How can a small helical protein grip a surface that mixes tyrosine and proline rings with charged and polar side chains? It has to cover the nonpolar parts closely while giving any polar group it buries a substitute for water. The target posing this problem is a Fur family transcriptional regulator from Endozoicomonadaceae.

Target sequence: MLISQNSPDKPHNHNHCIQNALNEARALCQKQGVNLTPLREKILTIVWKNQQPIGAYDILAKLANQEAHRAQPPTVYRILGFLQKHGLVHKLPSINSYIGCSNPSVHAENSHWGCFFICNNCRTTIEVDSSEVTSSIQSCASRYDFSLSSSPIELTGLCHTCSNNKPSHD

The starting binder, 86 residues long: MDLSPRQVRVALRRHLKDAEAQIRELKEADPDIDPEDRVKMLAWFLEQAKDRRVRRRFLESGVWRLLEDPDDPAVQAFVARALAAQ

Backbone model:
Amino acid sequence: MLISQNSPDKPHNHNHCIQNALNEARALCQKQGVNLTPLREKILTIVWKNQQPIGAYDILAKLANQEAHRAQPPTVYRILGFLQKHGLVHKLPSINSYIGCSNPSVHAENSHWGCFFICNNCRTTIEVDSSEVTSSIQSCASRYDFSLSSSPIELTGLCHTCSNNKPSHD
Amino acid sequence: MDLSPRQVRVALRRHLKDAEAQIRELKEADPDIDPEDRVKMLAWFLEQAKDRRVRRRFLESGVWRLLEDPDDPAVQAFVARALAAQ
């Protein structure tokens, strides 16, 4: 599965990779008893192609540039809710934006929340997929007799590029 | 140039009907929509009304109260600023 294969070890970055990811998303939706309609696919593709998390109104603007029929706000929100419910995107509440899920089959299982590093400067966002981090947090929650929700964990900072490129050098 | 008073009333009625229907559909699709997005939706409806008099009367109509959140005054604040700017 090549959704968001921008990892350092997998240098595939083609529109063909997006089409393969869409095929797997369709298969995942069929397993869940739902259909990935053409507009759902289009919105999912917009979210996947965007390097940064993207908000609902920016998605609406991109749709207006791509089609004869103008999508309306309720339609975009309903589709984003569908994509989130079925594990294809994550909503990042701290920045009111959506990002594509790196591994949808893992997140379609119950009980897993995402962990994300968000750059304060350019909004580059990394989904951290580490069982060690997840296990440590669950262990801590158990020590405090606390039940964690499925809300994402958002940690802010600076990406490598922004950390190396200070704003006032020219 | 300008719409007649009757043309403004007709455009307003259509705009209000469209806005109310879409707001109700949105709330059914996402009952917990972020307050910031409620403001953005209202701004979107204002942009759809090209005539300034239609925009002013849309704001005065109170249809935007369907987007109010008792715990967050963002929609009320936006409307106050938008009316002052008309």
């Amino acid at each position: 599965m090549l959704i968001s294969q921008n990892s350092p070890d997998k240098p595939h970055n083609h529109n063909h990779c997006i089409q393969n990811a869409l095929n797997e998303a369709r298969a995942l939706c069929q397993k869940q008893g739902v259909n990935l309609t053409p507009l759902r696919e289009k919105i999912l593709t917009i979210v996947w192609k965007n390097q940064q998390p993207i908000g609902a109104y920016d998605i609406l603007a991109k749709l207006a540039n791509q089609e004869a029929h103008r999508a309306q706000p309720p339609t975009v929100y309903r589709i984003l809710g569908f994509l989130q419910k079925h594990g294809l995107v994550h909503k990042l509440p701290s920045i009111n934006s959506y990002i594509g899920c790196s591994n949808p089959s893992v997140h379609a299982e119950n009980s897993h929340w995402g962990c994300f590093f968000i750059c304060n400067n350019c909004r580059t966002t990394i989904e951290v997929d580490s069982s060690e981090v997840t296990s440590s947090i669950q262990s801590c929650a158990s020590r405090y007799d606390f039940s964690l929700s499925s809300s994402p964990i958002e940690l802010t900072g600076l990406c490598h590029t922004c950390s190396n490129n200070k704003p006032s050098h020219d | 140039m300008d719409l007649s008073p009757r043309q403004v009333r007709v455009a307003l009625r259509r705009h209000l009907k469209d806005a109310e229907a879409q707001i109700r559909e949105l709330k059914e699709a996402d009952p917990d929509i972020d307050p910031e997005d409620r403001v953005k939706m209202l701004a979107w409806f204002l942009e759809q009304a090209k005539d300034r008099r239609v925009r002013r009367r849309f704001l005065e109509s109170g249809v935007w109260r369907l987007l109010e959140d008792p715990d967050d005054p963002a929609v009320q604040a936006f409307v106050a600023r938008a009316l002052a700017a008309q």

Every structure and every change in binding described here is computed by a model, and none is measured. Each design makes one replacement in the parent sequence, meaning the best binder so far.

## Design 1: position 34

What does Asp34→Thr do to binding? It is predicted to impair it. Asp34, in the loop between the binder's first two helices, rests against target Asn96. With threonine, the binder has no reliably modelled placement, so contacts cannot explain the loss. Asp34 stays.

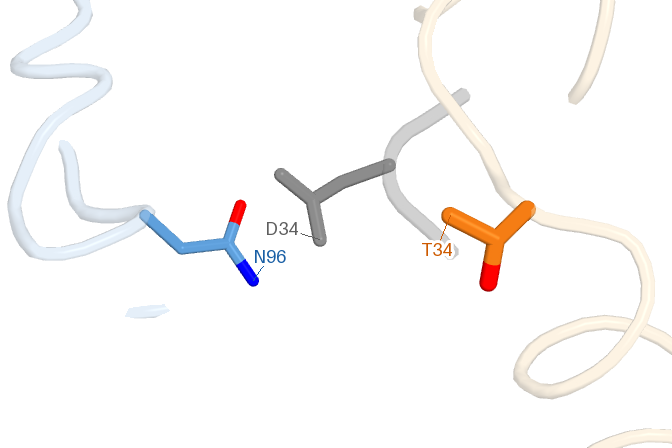
Asp34→Thr near target Asn96, with the variant laid onto the parent's pose, the old side chain gray, the new one orange and the target blue. Dashes in these pictures mark polar contacts in a single prediction; a bond that most other predictions lack is treated as absent in the text.

## Design 2: position 26

Is the effect of Leu26→Phe on affinity positive, negative or null? Negative, by prediction. Leu26, in the binder's first helix, lies against target Pro74 and Tyr77. The aromatic ring may be too bulky for that space, although the variant's placement is too uncertain to confirm this. The parent sequence is unchanged.

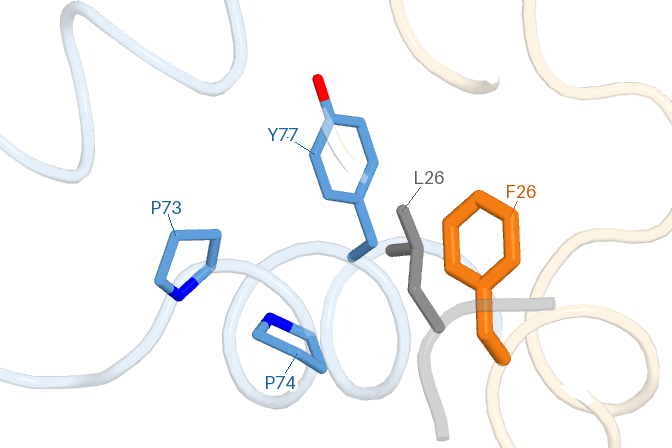
Leu26→Phe with target Pro73, Pro74 and Tyr77.

## Design 3: position 30

If the Asp30→Ala variant were built, would it outbind the parent sequence? Most likely yes, and by a wide predicted margin. Asp30, in the binder's loop, only grazes target Tyr77, whereas alanine settles against it. A methyl group probably suits the ring better than a carboxylate, which is costly to strip of water. Binder Met41 also trades its contact with target Pro74 for one with Pro73 and loses a backbone hydrogen bond to target Tyr57. Ala30 is carried forward.

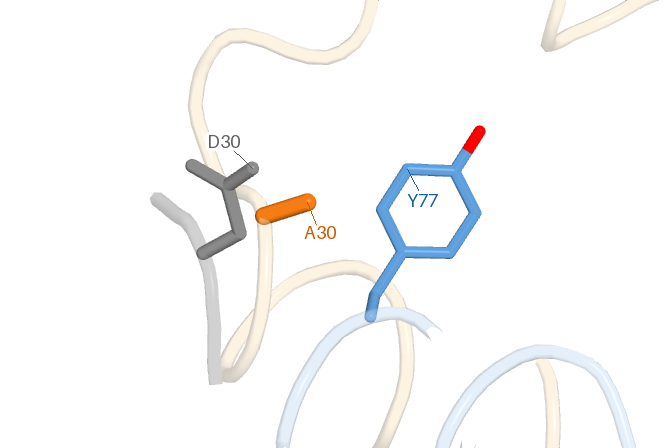
Asp30→Ala beside target Tyr77.

## Design 4: position 21

How does Ala21→Arg change binding? It enhances it in the model. Ala21, in the binder's first helix, has no lasting contact with the target, and arginine merely brushes target Gln72. So faint a contact does not explain the gain. Arg21 joins the parent sequence.

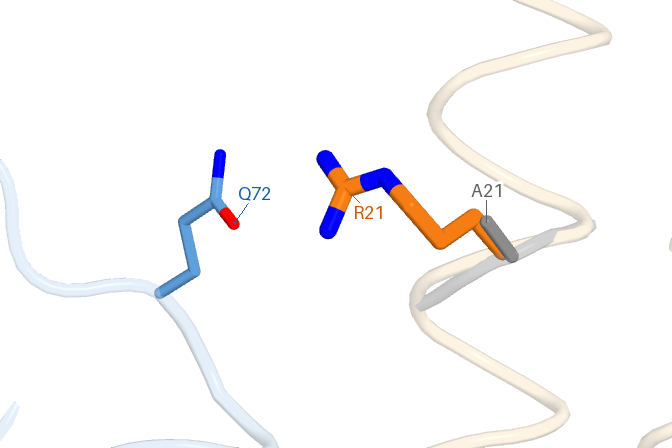
Ala21→Arg near target Gln72.

## Design 5: position 33

Does Ile33→Asp raise affinity, lower it or leave it alone? It lowers predicted affinity sharply. Ile33, in the binder's loop, leans on target Tyr77, but aspartate finds no stable partner. The binder shifts, and its Ala29, Asp37 and Met41 lose their packing against target Arg78, Tyr77 and Pro73, respectively. As at position 30, nonpolar cover seems to suit this tyrosine better than a charge. Ile33 is kept.

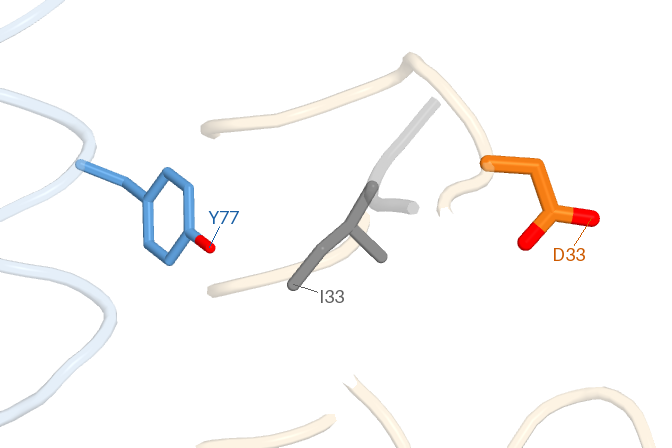
Ile33→Asp beside target Tyr77.

## Design 6: position 44

Would a binder carrying Trp44→Ala beat the parent sequence? Probably not; it is expected to fall far short. From the binder's second helix, Trp44 spans target Leu60, Gln72 and Pro73. Alanine gives up these contacts and scarcely reaches target Tyr57, presumably leaving bare the surface that the broad indole ring covers. Trp44 remains.

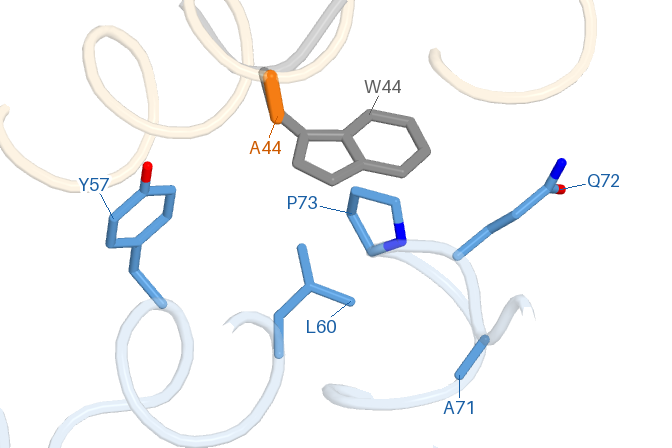
Trp44→Ala with target Tyr57, Leu60, Ala71, Gln72 and Pro73.

## Design 7: position 25

What happens to binding with Glu25→Leu? It is predicted to weaken greatly. Glu25, in the binder's first helix, touches target Pro74 and forms a salt bridge with target Arg78. Leucine cannot pair with that charge, a plausible cause of the loss, though the variant yields no dependable structure to inspect. Glu25 stays.

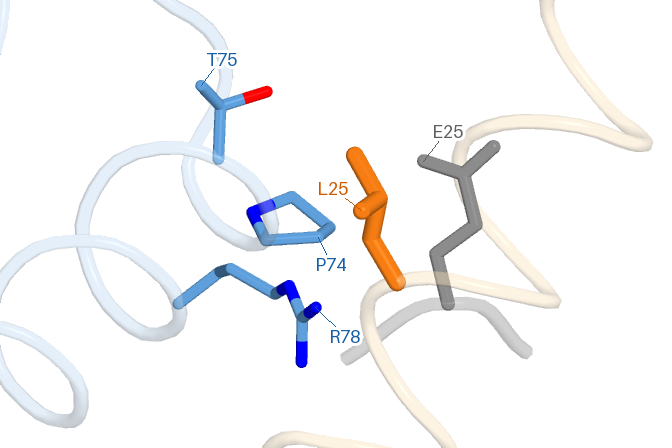
Glu25→Leu with target Pro74, Thr75 and Arg78.

## Design 8: position 26

Is Leu26→Val positive, negative or neutral for affinity? Positive, as computed. Valine keeps leucine's contacts with target Pro74 and Tyr77 and adds Pro73, while binder Ala29 now reaches target Tyr77. Together with the phenylalanine result, this suggests that a compact side chain lets the first helix sit more snugly. Val26 is carried forward.

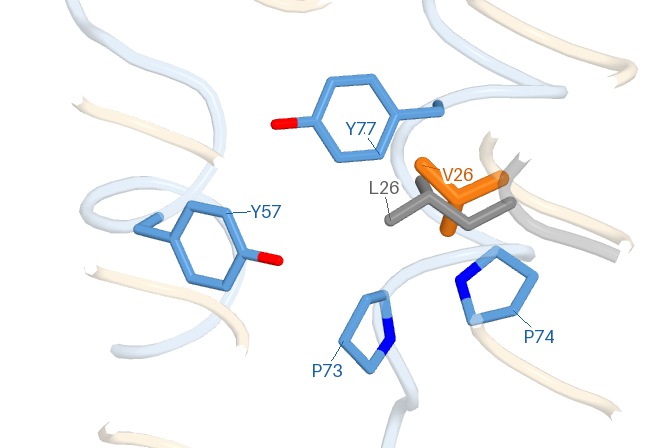
Leu26→Val with target Tyr57, Pro73, Pro74 and Tyr77.

## Design 9: position 40

Assuming the Lys40→Asp variant were made, would it bind better than the parent sequence? Probably not; its modelled binding is much weaker. Lys40, in the binder's second helix, lies along target Tyr57, while aspartate only skims target Tyr57 and Tyr77.

The binder moves, gaining a backbone hydrogen bond between its Asp32 and target Lys91, and contacts between its Met41 and target Pro74 and Tyr77. In exchange, binder Gln22, Glu25 and Val26 lose their hold on target Gln72, Pro74 and Pro73, respectively. New contacts alone do not make a better interface, and Lys40 is retained.

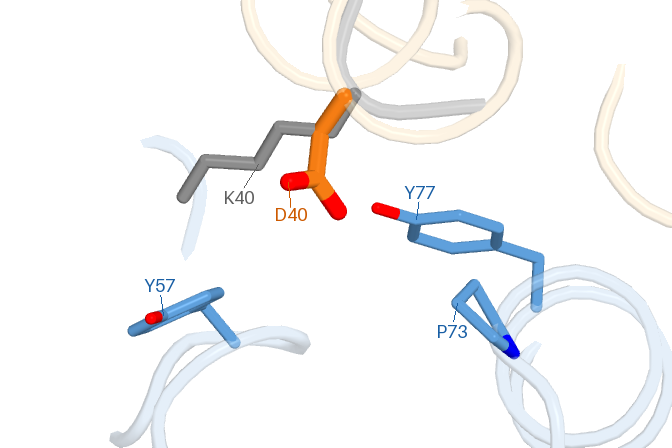
Lys40→Asp with target Tyr57, Pro73 and Tyr77, the parent binder laid onto the new pose.

## Design 10: position 40

What does Lys40→Gln do to binding? It severely impairs it in the prediction. Glutamine hardly meets target Tyr57, the binder shifts, and the same first-helix contacts disappear. Since a neutral residue also fares badly, aspartate's negative charge is unlikely to be the whole explanation. Lysine's long hydrocarbon stem, its positive charge or both may matter beside the ring. Lys40 stays.

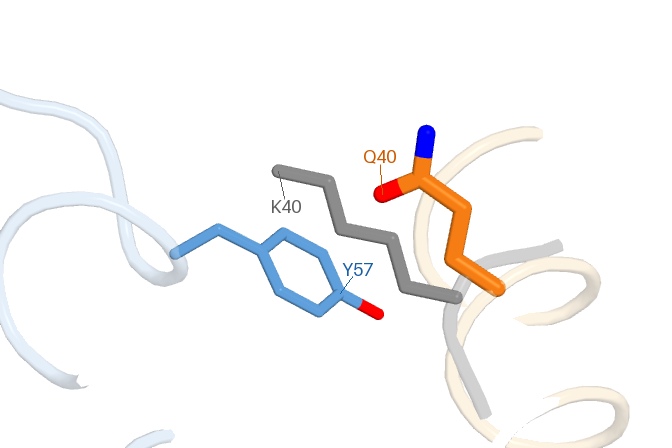
Lys40→Gln beside target Tyr57, the parent binder laid onto the new pose.

## Design 11: position 44

Is the effect of Trp44→Met positive, negative or null? About null, by prediction. Methionine holds target Pro73 but lets go of Leu60 and Gln72. Elsewhere, binder Arg21 gains a hydrogen bond to target Gln72, and binder Met41 leaves target Tyr57. Set against alanine, this suggests that a sizeable nonpolar side chain can serve here without being aromatic. The parent sequence keeps Trp44.

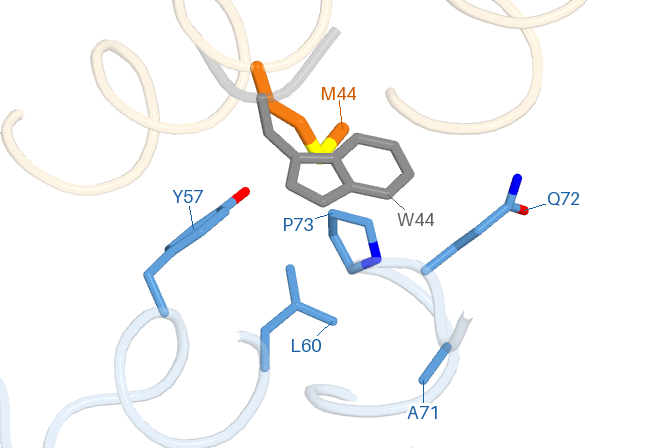
Trp44→Met with target Tyr57, Leu60, Ala71, Gln72 and Pro73.

## Design 12: position 37

Would Asp37→Glu outdo the parent sequence? Probably not; they are predicted to be about even. Asp37, in the binder's second helix, sits against target Tyr57 and Tyr77 and hydrogen bonds to Tyr77 and Asn96. The longer glutamate keeps the bond to target Tyr77, rests on Asn96 and forms a salt bridge with target Lys91. Binder Asp34 switches from packing against target Asn96 to hydrogen bonding with it. Gains and losses appear to cancel, and Asp37 remains.

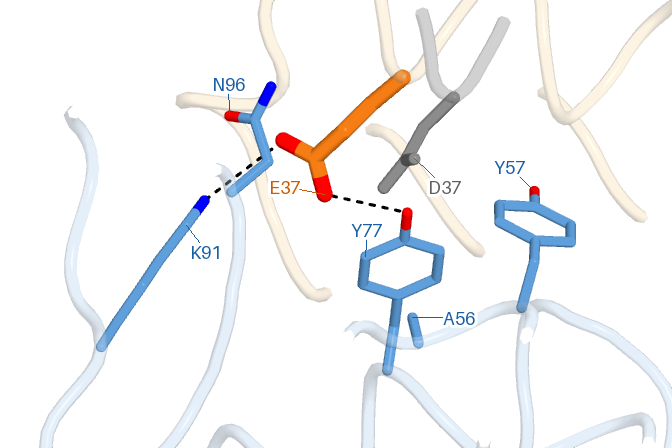
Asp37→Glu with target Ala56, Tyr57, Tyr77, Lys91 and Asn96.

## Design 13: position 41

How does Met41→Ile affect binding? It weakens modelled binding. In the parent sequence, Met41 on the second helix contacts target Tyr57. Isoleucine meets target Tyr77 instead, and binder Asp37 also loses touch with Tyr57. A flexible, unbranched chain may reach that ring more easily than a shorter, branched one. Met41 is kept.

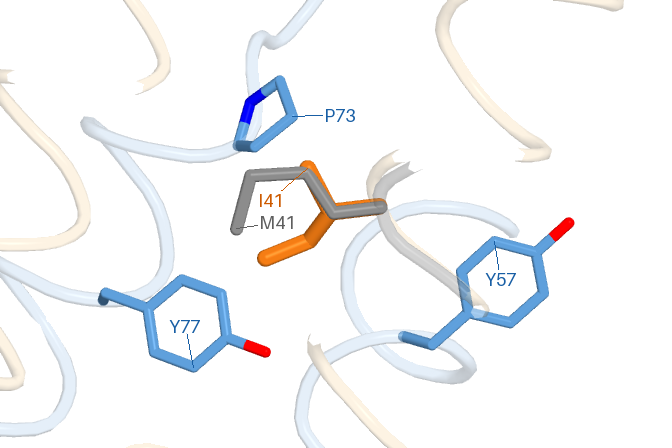
Met41→Ile with target Tyr57, Pro73 and Tyr77.

## Design 14: position 22

Does Gln22→Tyr move affinity up, down or not at all? Down, and steeply, according to the model. Gln22, in the binder's first helix, lies against target Gln72 and Pro74. Tyrosine touches the same residues, so the contacts leave the loss unexplained. Gln22 stays.

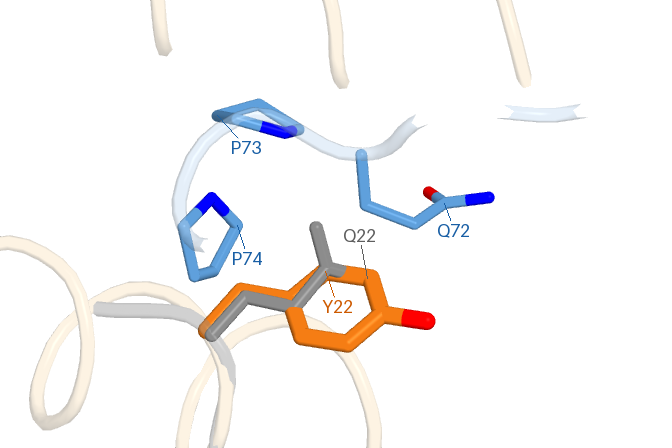
Gln22→Tyr with target Gln72, Pro73 and Pro74.

## Design 15: position 36

If built, would the Glu36→Gln variant beat the parent sequence? Probably not; the two are expected to bind about equally. Either side chain, on the binder's second helix, makes only glancing contact with target Asn96, so the charge here seems to matter little. Glu36 is retained.

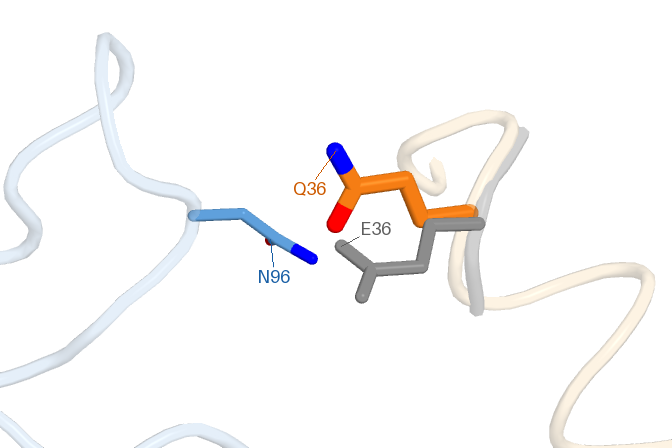
Glu36→Gln near target Asn96.

## What this target asks of a binder

The best design carries Ala21→Arg + Leu26→Val + Asp30→Ala. It is predicted to bind far better than the starting binder, and its interface is modelled with confidence.

Its sequence: MDLSPRQVRVALRRHLKDAERQIREVKEAAPDIDPEDRVKMLAWFLEQAKDRRVRRRFLESGVWRLLEDPDDPAVQAFVARALAAQ

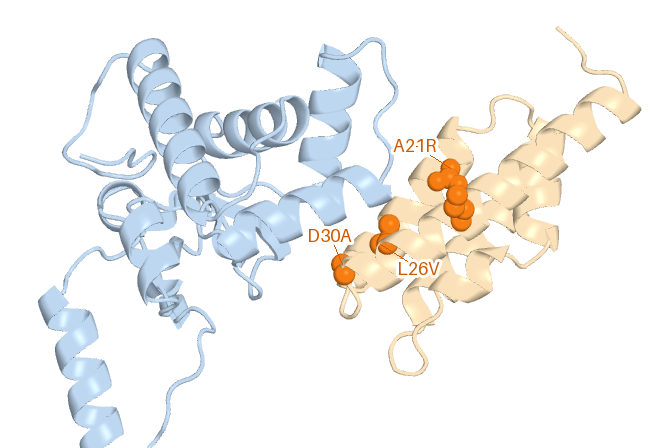
The whole final complex, with the target pale blue, the binder pale orange and the side chains of binder Arg21, Val26 and Ala30 as orange spheres.

The predictions favor close nonpolar cover over target Pro73, Pro74 and Tyr77, supplied by a compact valine at binder position 26, alanine at 30 and isoleucine at 33. On the second helix, they favor lysine at 40 and methionine at 41 against target Tyr57, and a large nonpolar residue at 44, where tryptophan and methionine do about equally well.

Around this core, they favor glutamate at binder position 25 to pair with target Arg78, and accept either acidic residue at 37 to hydrogen bond with target Tyr77. Binder Arg21, Gln22 and Asp34 are preferred to the alternatives tried, for less clear reasons, while position 36 tolerates losing its charge. The predictions argue against aspartate at binder positions 30 and 33, aromatic rings at 22 and 26, leucine at 25, isoleucine at 41, shorter neutral or acidic side chains at 40, and a very small one at 44.